Engineer: The target is a cupin domain-containing protein from Alphaproteobacteria.

Target sequence: MADEKPRFQVFRAATAPTLDESKVLRFEGLTPEISDGLKGAVAAGVRDGSFAKILINVPGFSLAYAWHKSDYPLPLHSHDVDCCYLVIAGELTVGTETLGKGDGFFVPAGSAYTFFTGAEGVEFIEFRHANSWNIVFKSKNPAAWAKIADKAAARREAWQDEAQPFGLVEPVAEGVGS

Starting minibinder: MMDFDAMTLKELYKVFLDYLADHPEDNNSDEQINIFDLWQFAEDPNDPEPIAALIKFLKERLG

Here is the predicted structure of the unmutated complex.
Amino acid sequence: MADEKPRFQVFRAATAPTLDESKVLRFEGLTPEISDGLKGAVAAGVRDGSFAKILINVPGFSLAYAWHKSDYPLPLHSHDVDCCYLVIAGELTVGTETLGKGDGFFVPAGSAYTFFTGAEGVEFIEFRHANSWNIVFKSKNPAAWAKIADKAAARREAWQDEAQPFGLVEPVAEGVGS
Amino acid sequence: MMDFDAMTLKELYKVFLDYLADHPEDNNSDEQINIFDLWQFAEDPNDPEPIAALIKFLKERLG
């Protein structure tokens, strides 16, 4: 297929594809220790604490909406492109800086980072000058992964009650009892 | 001449991030990753362990 030129387009968060559906993310650097850590965190429910939509994705430009639920334990990682983050609701703490609505931060390609999510969660916009990027998890110590898994397990029940900000259709709501 | 023991945490963290930006050859070291891991899981903002690791890192490199 020939590459399409970017065209004028409108995006809507409610109908935009999820991060998984978009296939923009490439997992790289998966050693056995990191793979085991990720499996443990997923089994503990870490995916229940985060959500992302790809609002626009064209050559050289992407914009994503992300939502982390209360106290979400984001694993330490890097991306292979520069990333810029703008908080639109709630708060997060990156390093020593607590950021709220209208605040943000920039992460250069290859730099390891994480942040703490506030007790009310955080919603933010992710901007990248690319339409595909990697994720490389950095923690090699199983104890760090165990702490991530423990935090996810401790929050998992509470996360079920945290309503998605956009009109996200509940997964399998049709045909599955609440 | 920097006195890391006299710096606030915000000052120390800024020096740390500037060091990493200026020294990409030292990026992603085991020592750096350990500092981030300790920081991420400190349950008390007064936990001395991540702070001591950060000061040790900076003294060894910027001294």

Analyst: Every structure and binding effect here is predicted, not measured.

Engineer: What does D37K do to the binder?

Analyst: Predicted affinity decreases sharply. Asp37, in helix 2, hydrogen-bonds to the target's Ser139 and rests against its Ala144, whereas the lysine mutant has no reliable docked position. A long, positive side chain probably suits this lysine-rich region poorly.

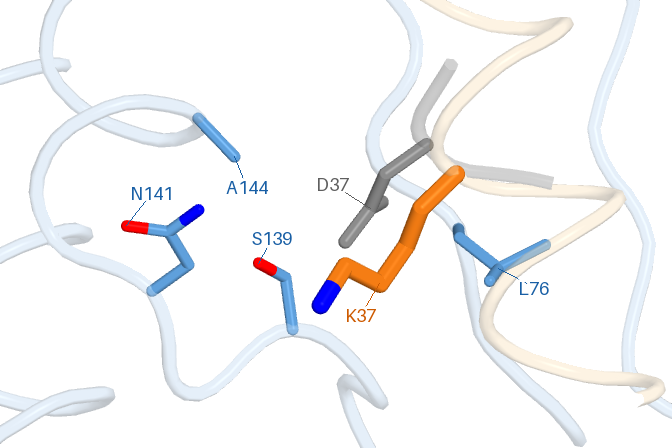
D37K near target Ser139 and Ala144, with the old side chain gray, the new one orange and target residues blue. The close-ups each come from a single predicted structure, whose polar contacts are dashed; some don't hold up in repeat predictions, and the text doesn't count them.

Engineer: And G63Q, at the C-terminus?

Analyst: The score is essentially unchanged. Neither residue keeps contact with the target.

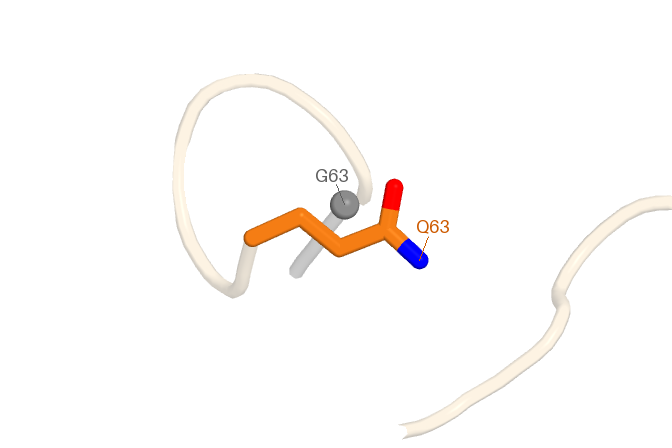
G63Q, with no target residue close enough to draw.

Engineer: How about Q32Y, in helix 2?

Analyst: Predicted affinity decreases. Gln32 only grazes the target's Ala112, while tyrosine lies against it and hydrogen-bonds to its backbone. However, the binder's Phe36 loses Ala112, so the new ring may be displacing a useful neighbor.

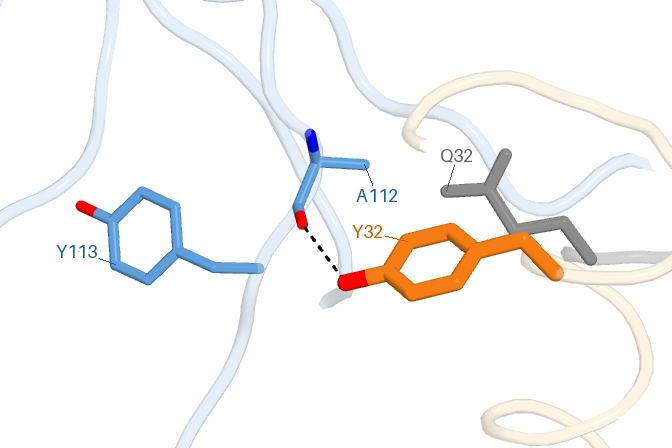
Q32Y beside target Ala112 and Tyr113.

Engineer: What about N28S, in the loop before helix 2?

Analyst: It is expected to be a weaker binder. Asparagine and serine both hydrogen-bond to the target's Lys138, so the contacts leave the drop unexplained.

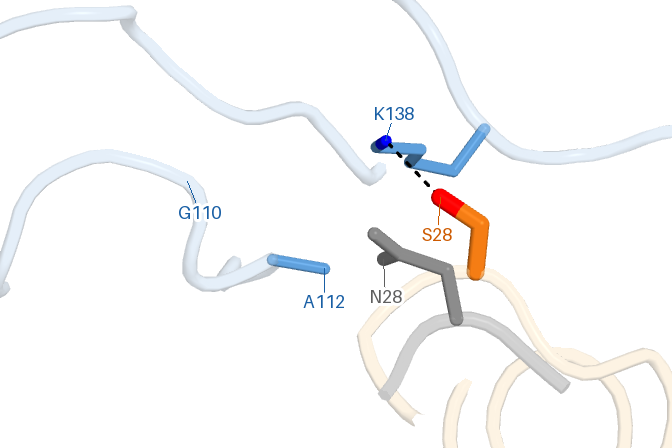
N28S near target Gly110, Ala112 and Lys138.

Engineer: Suppose L9T, Y13H, W39F and F41W come together?

Analyst: That mutant is inferior by the score. In helix 1, Thr9 loosens leucine's hold on the target's Thr96, while His13 keeps tyrosine's contacts. Phe39 loses faint contacts with the target's Gly95 and Thr96, and Trp41 adds its Pro73. Thinner packing around Thr96 may be the cost, but no change is isolated.

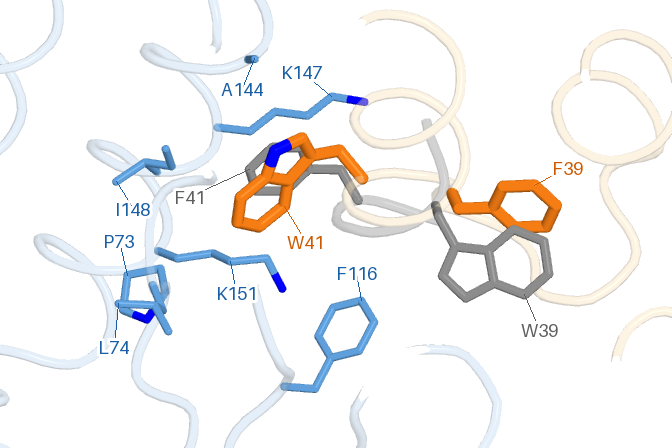
F41W and W39F near target Pro73, Phe116 and Lys147.

Engineer: And F41Q alone?

Analyst: Predicted affinity holds about level. Phe41 lies along a target helix, against Ala144, Lys147, Ile148 and Lys151, while glutamine reaches only Ala143 and Ala144. The binder's Gln40 picks up Ile148 and its Glu43 forms a salt bridge with Lys147, perhaps compensating, although Phe36 loses the target's Ala112. A ring seems dispensable at 41.

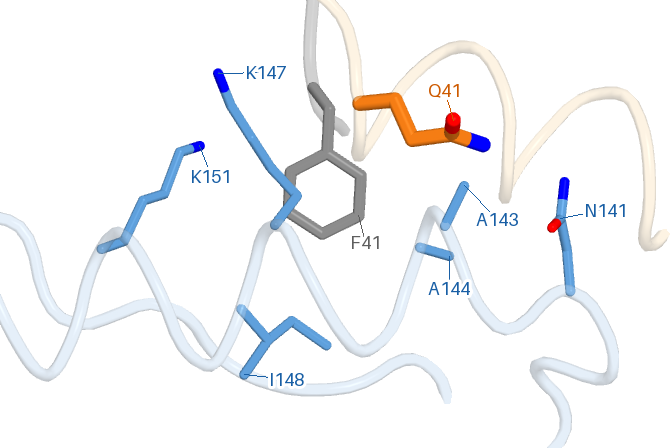
F41Q beside target Ala143, Ala144 and Lys147.

Engineer: What happens with F36M?

Analyst: Predicted affinity increases, and this mutant becomes the parent. Both residues sit against the target's Leu76 and Ala112. The partners are the same, but flexible methionine may fit this small hydrophobic patch better than a rigid ring.

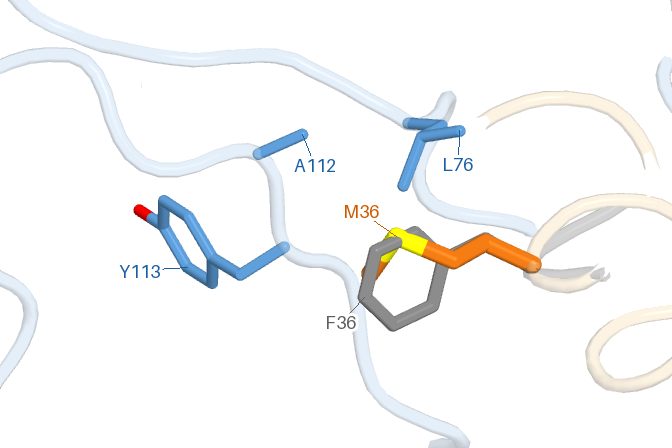
F36M near target Leu76, Ala112 and Tyr113.

Engineer: Next, Y13H, D37I, Q40M and F41D?

Analyst: By the score, this is far inferior to the parent. No dependable complex emerges. Isoleucine cannot make Asp37's hydrogen bond to the target's Ser139, and methionine is a poor stand-in for Gln40's bond to the target's Leu74 backbone. Either could matter, as could the ring changes at 13 and 41.

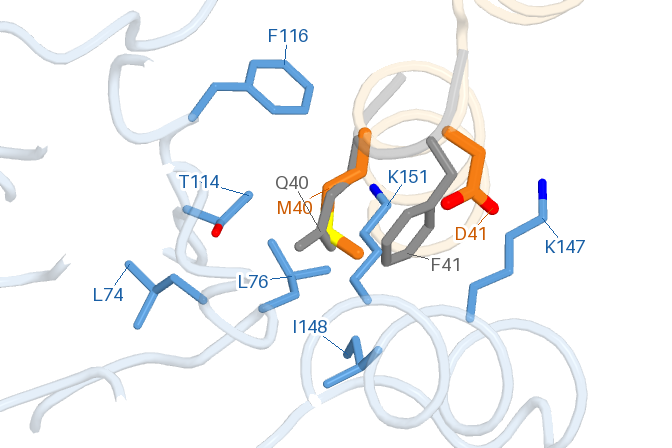
Q40M and F41D near target Leu74, Phe116 and Lys147.

Engineer: What of I33E, D37N, Q40E and F41M?

Analyst: Predicted affinity decreases steeply, and the binder's placement is again uncertain. Glu33 puts a charge where isoleucine meets the target's Leu76 and Lys138, Asn37 removes a charge, and Glu40 adds one where glutamine meets its Thr114 and Phe116. Their effects cannot be separated from each other or from Met41.

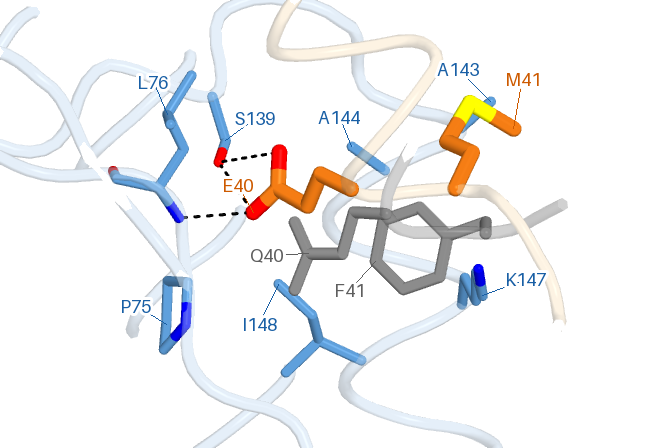
Q40E and F41M near target Leu76, Ala144 and Lys147.

Engineer: And K10R, N27Q, N28D and M36L?

Analyst: A much weaker binder is expected. Arg10 keeps the salt bridge to the target's Glu97, and Leu36 keeps methionine's partners. Both loop asparagines, however, give up hydrogen bonds to the target's Gly110 backbone. Asp28 gains a salt bridge to its Lys138, which apparently does not offset the combined cost.

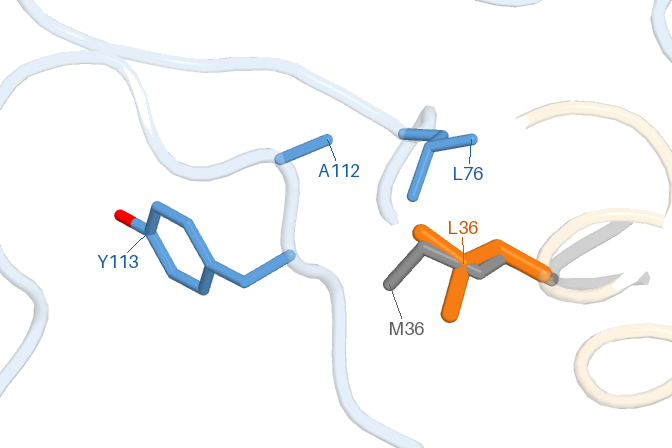
M36L beside target Leu76 and Ala112.

Engineer: How do W39Y, F41M, I55R and G63Q fare?

Analyst: This mutant is superior by the score and becomes the parent, retaining Met36. Tyr39 touches the target's Thr96 more lightly than tryptophan, Met41 shifts toward its Ala143 and away from Ile148 and Lys151, and positions 55 and 63 make no lasting contact. The binder's Lys10 trades its salt bridge for packing against Thr96, Leu17 reaches the target's Gly95, and Asn28 bonds to Lys138 again, while Gln40 loses its backbone bond. The interface may settle better overall, but no single change earns the credit.

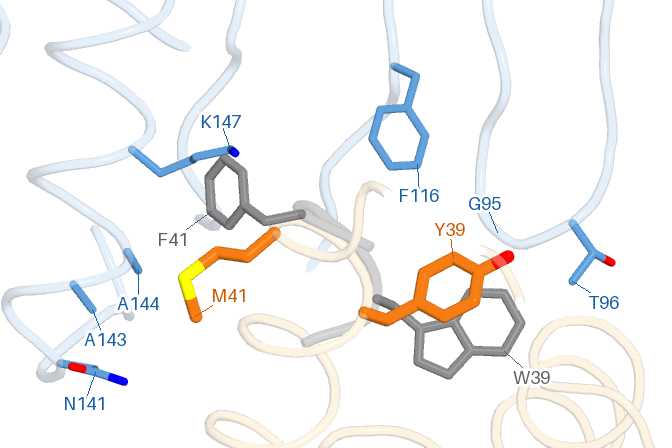
F41M and W39Y near target Thr96, Ala143 and Lys147.

Engineer: What does Y13K do?

Analyst: Predicted affinity decreases. Tyr13 covers the target's Gly95 and Thr96, while lysine reaches only Thr96. The binder's Asn28 also loses Lys138, and Met36 loses Ala112. A flat ring against that glycine may help steady the whole interface.

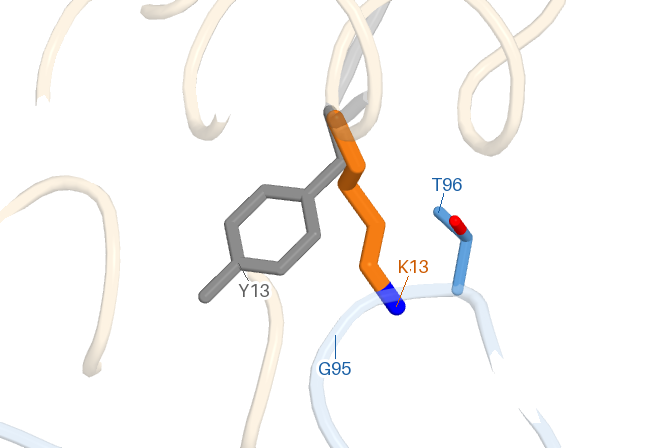
Y13K beside target Gly95 and Thr96.

Engineer: And D30E, in helix 2?

Analyst: Expected binding stays about the same. Aspartate's salt bridge to the target's Lys140 disappears and glutamate finds no stable partner, suggesting that this bridge contributes little.

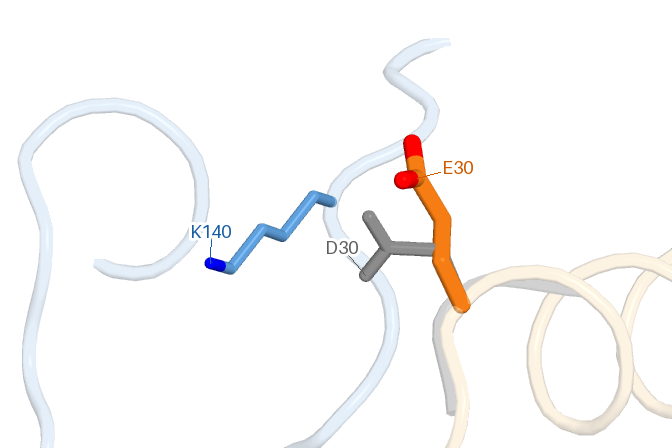
D30E near target Lys140.

Engineer: What about L17H, N28A, I33D and Q40I?

Analyst: It is expected to be a weaker binder. His17, Asp33 and Ile40 keep their predecessors' partners, but Ala28 loses asparagine's hydrogen bonds to the target's Gly110 and Lys138. Met36 also slips off the target's Ala112, though Lys14 gains a salt bridge to its Glu97. The lost bonds and the charge at 33 are plausible causes, neither isolated.

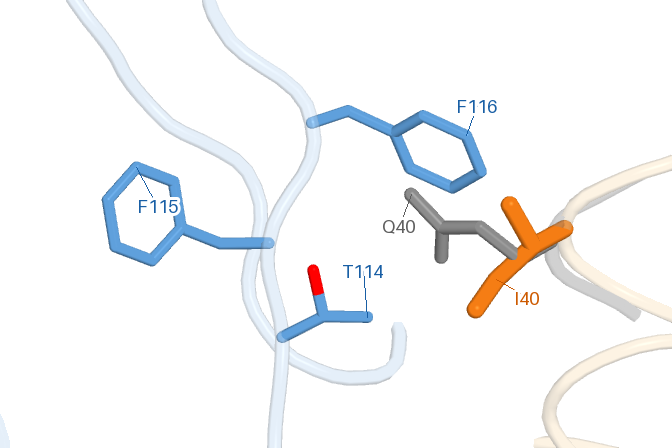
Q40I beside target Thr114 and Phe116.

Engineer: And L17M, D37Y, Y39F and Q40R?

Analyst: Predicted affinity decreases greatly. Tyr37 swaps the hydrogen bond to the target's Ser139 for one to its Ala144 backbone, and Arg40 adds bonds to its Pro73 and Leu74 backbone. Met17 leaves the target's Gly95, Phe39 loses faint contacts nearby, and Asp30 loses its salt bridge. Every mutant replacing Asp37 scores far lower, so that change is the main suspect despite the new bonds.

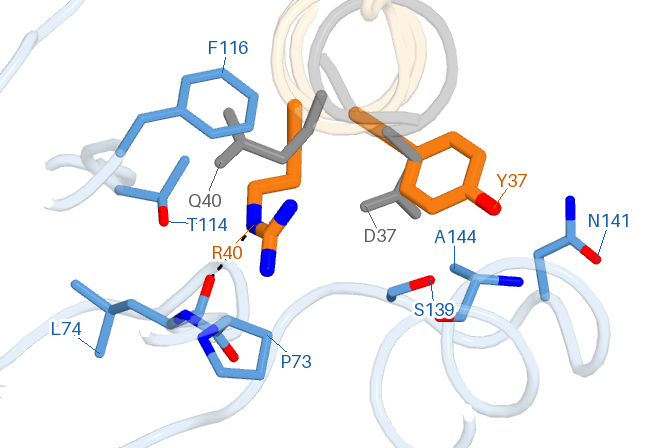
D37Y and Q40R near target Pro73, Leu74, Ser139 and Ala144.

Engineer: Which design comes out best?

Analyst: The one carrying F36M, W39Y, F41M, I55R and G63Q. It is far superior to the start by the score, with a confidently predicted interface.

Final sequence: MMDFDAMTLKELYKVFLDYLADHPEDNNSDEQINIMDLYQMAEDPNDPEPIAALRKFLKERLQ

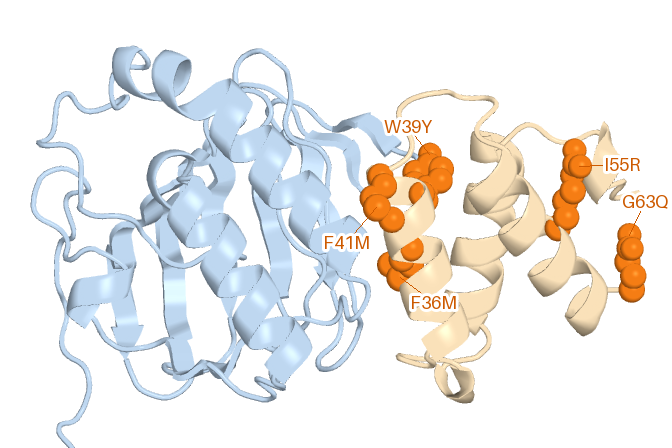
The final complex, with the target pale blue, the binder pale orange and changed side chains as orange spheres.

Engineer: What does this target want from a binder?

Analyst: The predictions favor a short, acidic Asp37 at the target's Ser139 and Ala144, and a flexible, hydrophobic Met36 against its Leu76 and Ala112. They also favor Tyr13's ring over the target's Gly95 and Thr96, and Asn28's amide between its Gly110 and Lys138. Nonpolar Ile33 by Leu76 and neutral Gln40 by the target's Thr114 and Phe116 look worth keeping, though neither is changed alone. Binder positions 30, 41 and 63 tolerate some variation. The predictions argue against replacing Asp37, putting a bulky ring at 32, shortening Asn28 or placing lysine at 13, and against assuming that added contacts mean stronger binding.